Researcher: The target is a MarR family transcriptional regulator from Corallococcus, possibly just one domain of it.

Target sequence: MRRPTSITSPSESEVRSEGKDEAADEKAMMERLLQEGDQSTPDSRRFMGLIRELAHFRSLRDPLASLCDDMRLTPTQVHALGWLGMDGPIQVGVLAQRIGITKKTITGVVDRLEDMGMVERGRDAEDRRAVTAKLTDRGCEIYKVIQLMTDAGIRRLMGLLPEDDREALFGIIERMLARMKASAPQR

Starting minibinder: RFRRFFGSDDDDDDDDDEFFDDLFDDFGFLLLFLMMRLIRYLEKNGNIRAAKELLVFYKLFFRLFRR

Structure prediction before any mutation:
Amino acid sequence: MRRPTSITSPSESEVRSEGKDEAADEKAMMERLLQEGDQSTPDSRRFMGLIRELAHFRSLRDPLASLCDDMRLTPTQVHALGWLGMDGPIQVGVLAQRIGITKKTITGVVDRLEDMGMVERGRDAEDRRAVTAKLTDRGCEIYKVIQLMTDAGIRRLMGLLPEDDREALFGIIERMLARMKASAPQR
Amino acid sequence: RFRRFFGSDDDDDDDDDEFFDDLFDDFGFLLLFLMMRLIRYLEKNGNIRAAKELLVFYKLFFRLFRR
């Protein structure tokens, strides 16, 4: 096993199918998911149904959507800033794979963020042909705002639950994590 | 509004597409950023399989928002 499973390198086939083929690729992906629906369970269908009901709950305001409007940032630009803030300098191709867009599309996103003074390009220390992107000081400040608005959104969602229900939710998540850590494959 | 916010163009105006736009407008960025944070957390703690699976859902939802 020279390198670990390429979990940090998502399938490039998903990244390369952009543009007009986007709708056909999404339809093919949905058809594959439906065929794998042989493995869907009553619980998984119930979960998705509840998510759909929550989505019709229009009284929740998404603070990140408001931020994007105020700053004239596209969703893709905001997500690029998010990944760069969490990962630090990374190759532009890796950023495209994280978001699930083409290398051509991410190049335009990085161009615009660079023009706005939020991102700067560099070269990878190990492969000088690879272009990296990283946040500037201004980009880091915007990333901080994105983090604060995300935290505010979390507080609002948790505020919908009584304290006992929040604690039950956290307990369930913690038990799931413990089982996953105990069952992690050695390979 | 949110369509312009989420996407570039414009090949999209079915009733199904309008339903998915509504689905994610009020949760859109929050859900995706929560998934992004969780993916990174799982990677840092060595739970690579779960991170990879969650990244697939993140990409799927993000592509739906772009419509």

Modeller: Every structure, and every gain, loss or neutral effect, is a computational estimate rather than a measurement.

Researcher: The first trial is R49V, in the binder's second helix, where the arginine makes no lasting contact with the target. What happens?

Modeller: Predicted binding is essentially unchanged, and the edit is dropped. Valine makes no lasting contact either, which probably explains the indifference, although the binder's pose shifts.

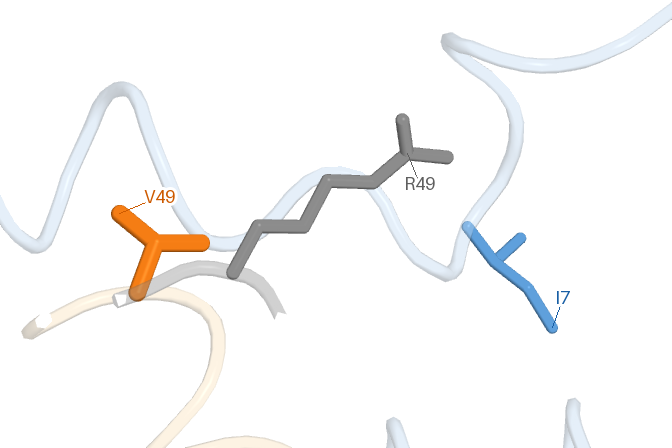
R49V near target I7, with the old side chain gray, the new one orange and target residues blue. Dashes in these pictures mark polar contacts in a single prediction; the text follows the consensus of the predictions, so the two can differ.

Researcher: What about F27Q? This phenylalanine in the binder's first helix rests against target L54, L60 and L157.

Modeller: The complex is predicted to be about as stable as before, so F27 stays. Glutamine only grazes target L60, R61 and D62, but the pose shifts and binder F29 reaches target V78, perhaps offsetting the lost hydrophobic packing.

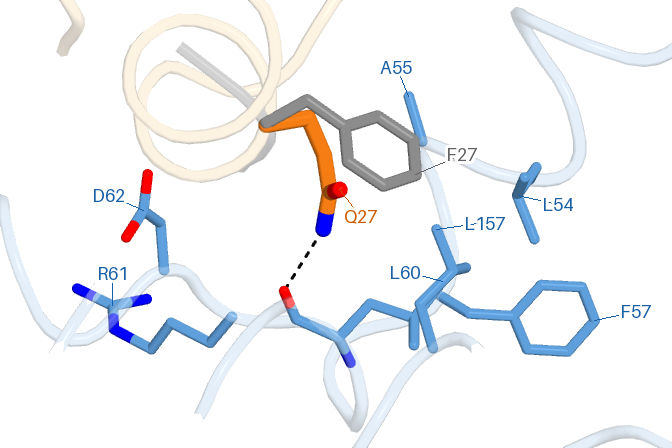
F27Q with target L54, L60, R61, D62 and L157.

Researcher: Next door is D26N. The aspartate just brushes target R61 and D62.

Modeller: That is predicted to stabilize the complex, and it enters the parent sequence. In a shifted pose, asparagine hydrogen-bonds to the backbone of target A55, lies against R61 and makes a backbone-to-backbone hydrogen bond with D62. Binder F19 also meets target M48. The likely reason is that an amide can donate hydrogen bonds to backbone carbonyls, which aspartate's carboxylate cannot.

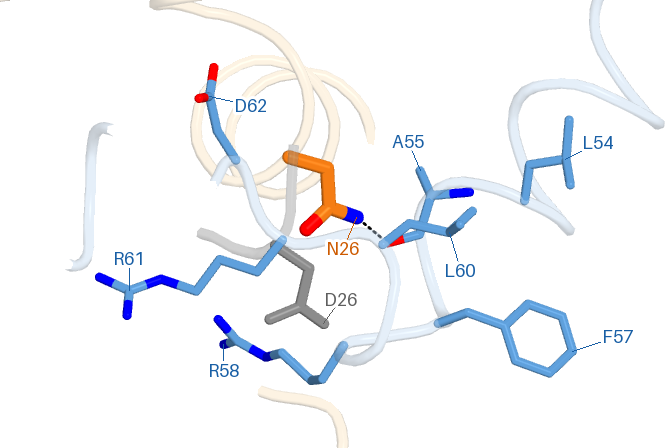
D26N with target A55, R61 and D62.

Researcher: And F29Y/R40K, in the first helix? F29 sits among target L64, A65, C68, P75, V78 and H79, with a backbone hydrogen bond to D62. R40 forms a salt bridge with target D87, close to the similarly charged R98.

Modeller: This design is predicted to bind much more tightly and becomes the parent sequence. Tyrosine keeps the same contacts. Lysine retains the salt bridge, still near R98, and lies against target W83, M86 and D87, while binder M36 loses target H79. Lysine's slimmer tip may fit better, but the edits arrive together, so neither can take the credit.

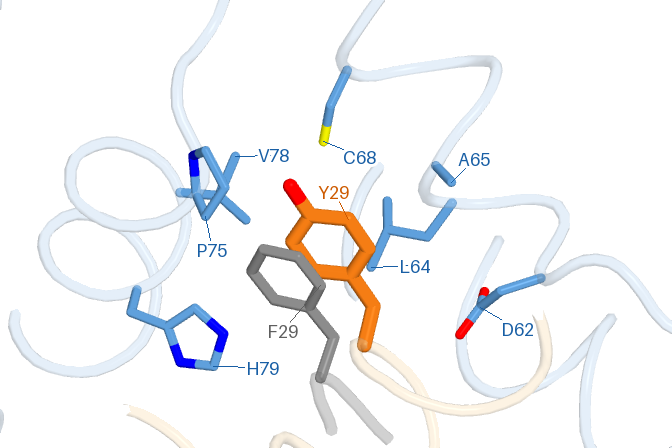
F29Y with target D62, L64, A65, C68, P75, V78 and H79.

Researcher: How does M36I/E53F fare? Binder M36 covers target G82, W83 and M86, and E53, in the second helix, touches target M29.

Modeller: The pair is predicted to destabilize the complex and is discarded. Phenylalanine adds target L33 to the M29 contact, but isoleucine no longer reaches G82. A short, branched side chain may follow this surface less well than flexible methionine, though either edit could be responsible.

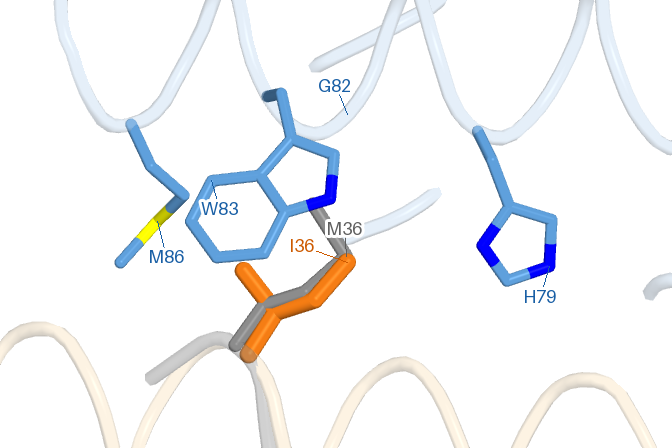
M36I with target H79, G82, W83 and M86.

Researcher: Now L30H/F57L. Binder L30 nestles against target T150, G153 and L157, its backbone bonded to D62. Binder F57 leans on target M29 and L33.

Modeller: Predicted binding is much weaker, so the parent sequence stands. Histidine keeps the backbone bond and G153 but trades T150 and L157 for packing against D62 and I154. Leucine at 57 makes no lasting contact, and binder N26 and Y29 lose hydrogen bonds to the target. A polar ring in a largely nonpolar site and the missing phenylalanine could both contribute.

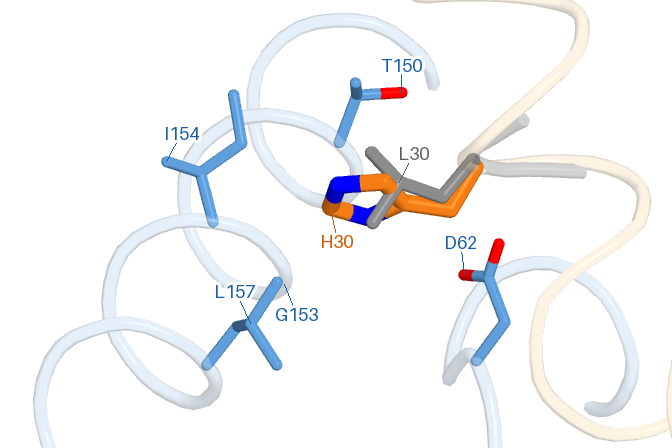
L30H with target D62, T150, G153, I154 and L157.

Researcher: What of L23F/R67S? L23, in the first helix, touches target A55, while R67 at the binder's tail has no regular partner.

Modeller: Together they are predicted to stabilize the complex, and both join the parent sequence. Phenylalanine contacts target I51 instead, serine stays free, and binder D25 gains a backbone-to-backbone hydrogen bond with target D62. The larger ring reaching a hydrophobic neighbour is a plausible explanation, but it is not tested alone.

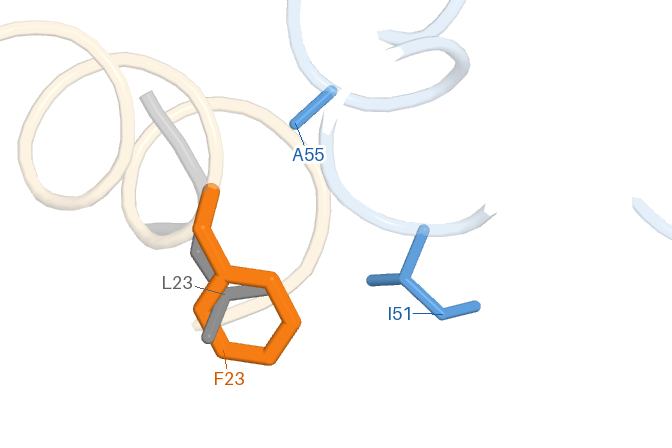
L23F with target I51 and A55.

Researcher: F5Q changes a loop residue near the binder's N-terminus that has no stable hold on the target.

Modeller: The predicted effect is neutral, and F5 is retained. Glutamine finds no partner either, presumably because the position lies outside the interface.

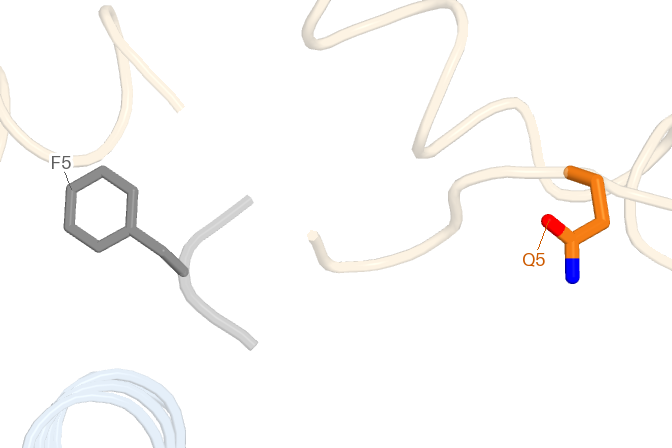
F5Q, with the old binder overlaid on the new pose and no target residue near enough to draw.

Researcher: Then F19Y/F62W? Binder F19 lies across target I51, R52 and A55. F62, in the second helix, meets target P75, T76, H79 and I99.

Modeller: These are predicted to destabilize the complex greatly, and neither is kept. Tryptophan has the same partners as before. Tyrosine keeps R52 but leaves I51 and A55, hydrogen-bonding to target H56. Binder D22 loses its own bond to H56, and D25 loses its links to target R58 and D62. The hydroxyl may draw the ring off its hydrophobic seat, although tryptophan's bulk could also matter.

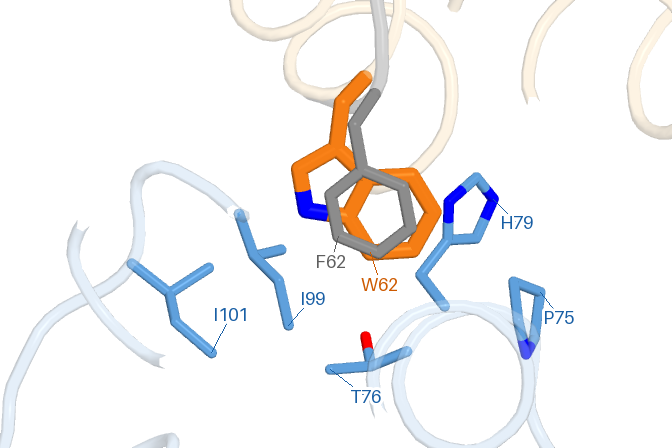
F62W with target P75, T76, H79 and I99.

Researcher: What does M36L/K59N do? Binder M36 spans target G82, W83 and M86. Binder K59 forms a salt bridge with target E26, hydrogen-bonds to the Q97 backbone and touches G100.

Modeller: The design is predicted to bind far more weakly and is set aside. Leucine misses G82, as isoleucine does, and asparagine merely skims target Q97 to G100. Binder I39 and K40 also lose target W83. Asparagine probably lacks the reach and charge to replace lysine, but the two edits' effects cannot be separated.

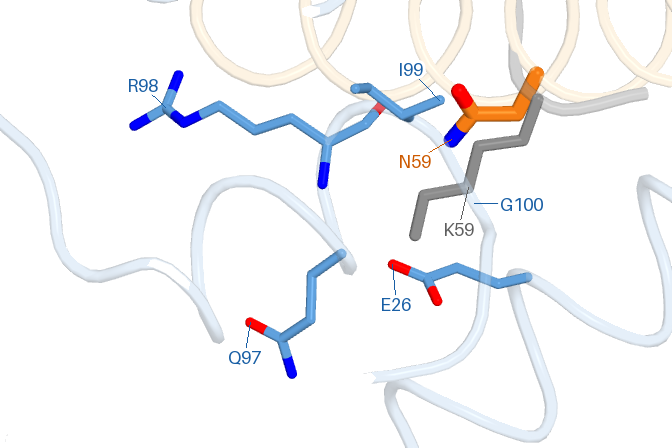
K59N with target E26, Q97, R98, I99 and G100.

Researcher: Consider F23R/R37K, in the first helix. F23 touches target I51. R37 hydrogen-bonds to target Q147 and its backbone, rests on T150 and forms a salt bridge with D151.

Modeller: A large destabilization is predicted, so the parent sequence is unchanged. Arginine at 23 contacts target H56 instead of I51, and binder F19 loses I51 and R52. Lysine at 37 only grazes target M86, Q147 and T150. It keeps the charge but apparently cannot reproduce arginine's spread of hydrogen bonds. Either site could account for the drop.

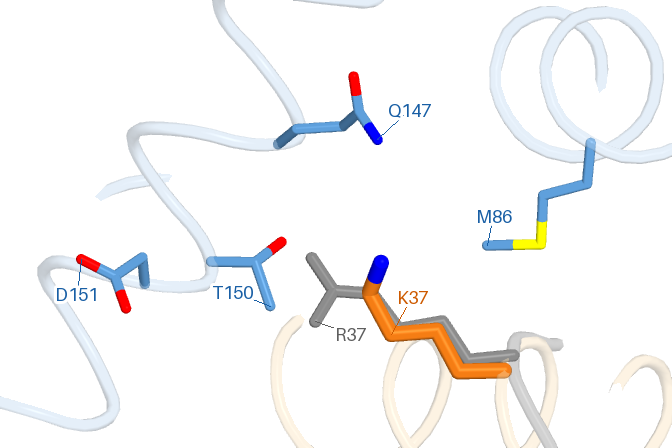
R37K with target M86, Q147, T150 and D151.

Researcher: And L60I, where the binder's second helix meets target M30?

Modeller: Predicted stability holds about level, and leucine stays. Isoleucine also contacts M30, suggesting that either hydrophobic shape serves. Binder D25 loses its salt bridge with target R58 at no evident cost.

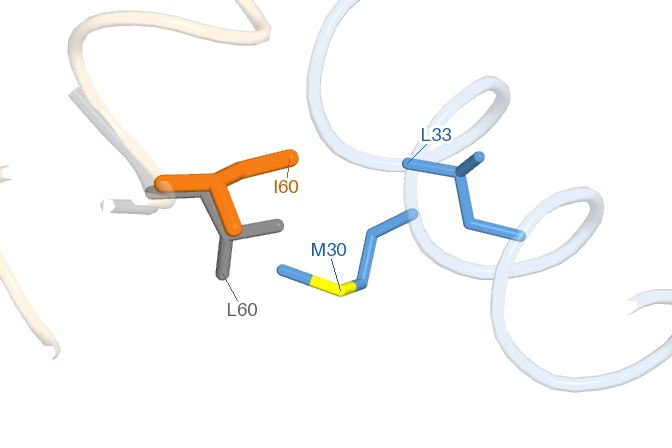
L60I with target M30 and L33.

Researcher: What about R4K? That arginine is in the binder's N-terminal loop, without lasting target contact.

Modeller: No real change in binding is predicted, and it is not adopted. Lysine likewise stays clear of the target, so there is probably little to gain or lose.

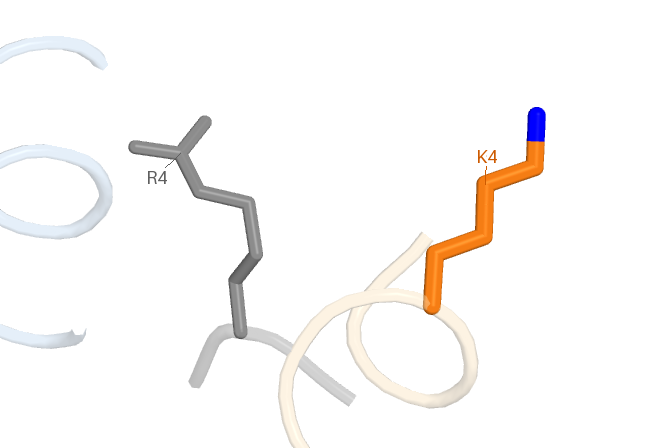
R4K, with the old binder overlaid on the new pose and no target residue near enough to draw.

Researcher: R63A shortens a second-helix side chain that just brushes target M30.

Modeller: The design is predicted to bind about as tightly as the parent sequence, which keeps R63. Alanine makes no lasting contact, so that glancing touch seems to contribute little.

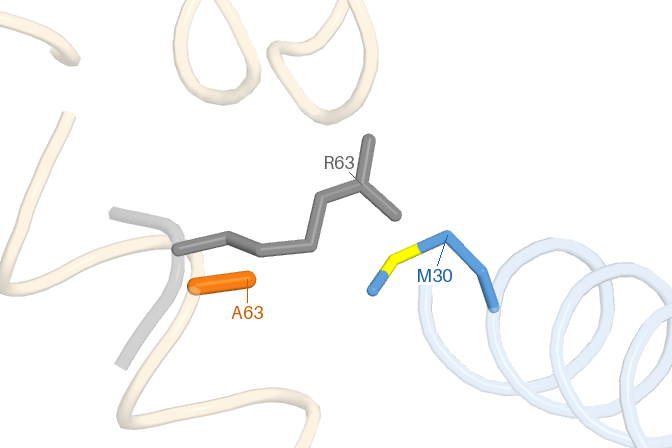
R63A with target M30.

Researcher: How about N26D/R66T? Binder N26 now hydrogen-bonds to the backbone of target A55, F57 and R61, and lies against L60 and R61. Binder R66 lightly touches target P75, T76 and I101.

Modeller: That is predicted to destabilize the complex severely, and it is rejected. Aspartate gains a salt bridge with R61 but gives up those hydrogen bonds, while threonine only grazes P75. The pose shifts, and binder F19 loses target I51 and R52. R66T may contribute, but the earlier gain from D26N alone suggests that the amide is worth more than a charge pair here.

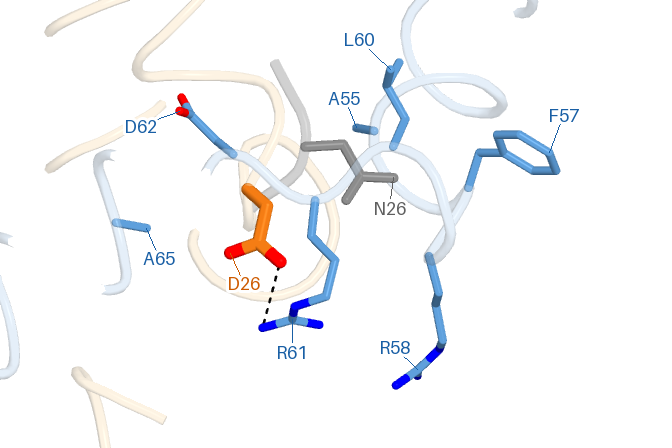
N26D with target A55, F57, L60 and R61.

Researcher: What happens with D16S/E18Q, early in the first helix? D16 forms a salt bridge with target R52, and E18 touches target H56.

Modeller: The predicted outcome is neutral, and neither is carried forward. Both contacts disappear, along with binder D22's hydrogen bond to H56. These interactions may be worth little because they sit at the interface's edge, where water competes.

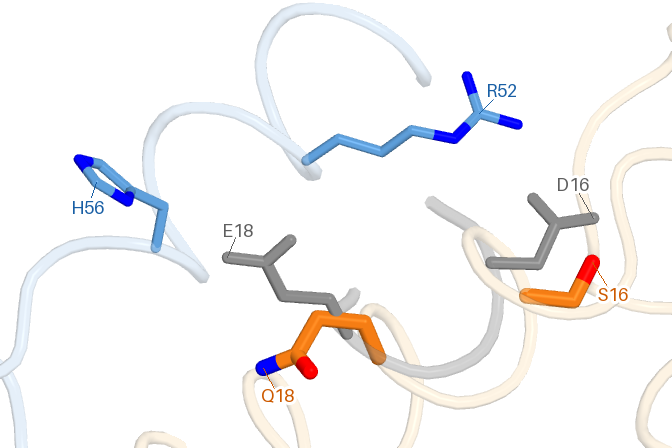
D16S/E18Q with target R52 and H56.

Researcher: And E43K? This first-helix glutamate forms a salt bridge with target R98, but also sits near the negative D87.

Modeller: The design is predicted to bind more weakly, so E43 stays. Lysine replaces the salt bridge with a positive charge beside R98, the likely cause. Binder R37 and K40 gain contacts with target M86, but lose a hydrogen bond to Q147 and packing on W83, respectively.

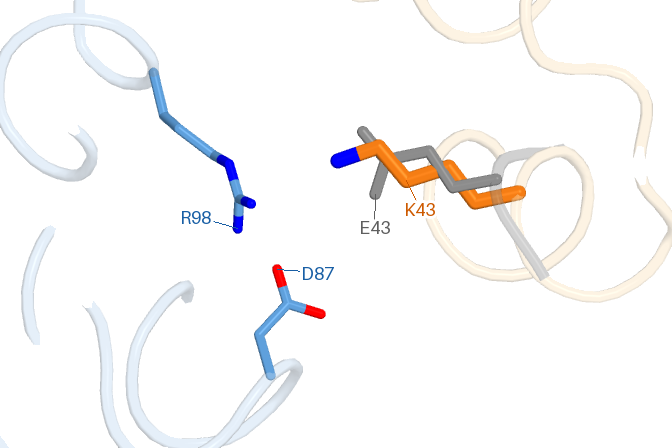
E43K with target D87 and R98.

Researcher: Which design is best overall?

Modeller: The one carrying L23F/D26N/F29Y/R40K/R67S. It is predicted to bind much more tightly than the starting design, with a confidently modelled interface.

Final sequence: RFRRFFGSDDDDDDDDDEFFDDFFDNFGYLLLFLMMRLIKYLEKNGNIRAAKELLVFYKLFFRLFRS

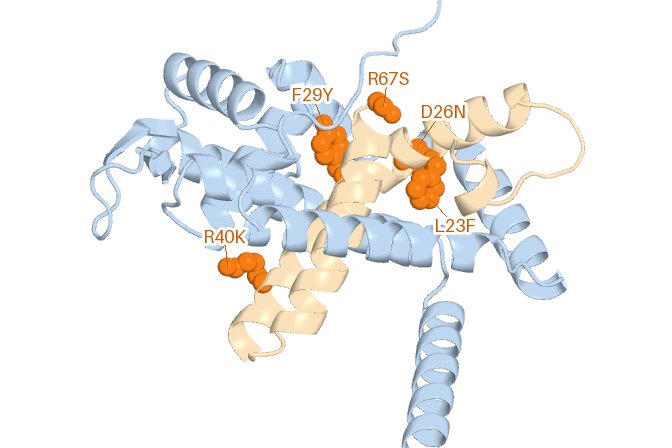
The final complex, with the target pale blue, the binder pale orange and side chains that differ from the start as orange spheres.

Researcher: So what does this target want from a binder?

Modeller: The predictions favor a hydrophobic face on the first helix. Binder Y29 and F33 sit against target L64, V78 and H79, L30 against T150 and L157, M36 across G82, W83 and M86, and F19 and F23 against I51. From the second helix, binder F57 meets target M29 and L33, while Y58 and F62 flank target H79. F33 and Y58 are never varied, so their roles rest on modelled contacts alone.

Among the binder's polar positions, the clearest predicted preferences are asparagine at 26, bonding to the target backbone, and glutamate at 43, facing target R98. Paired edits more tentatively support arginine at 37 for target Q147 and D151, lysine at 40 for D87, and lysine at 59 for E26 and Q97.

The predictions argue against aspartate at binder position 26 and lysine at 43. Less certainly, they disfavor polar replacements at 19, 23 and 30, branched residues at 36, and shorter side chains at 37, 57 and 59. The substitutions tried at 4, 5, 16, 18, 27, 49, 60 and 63 make little predicted difference.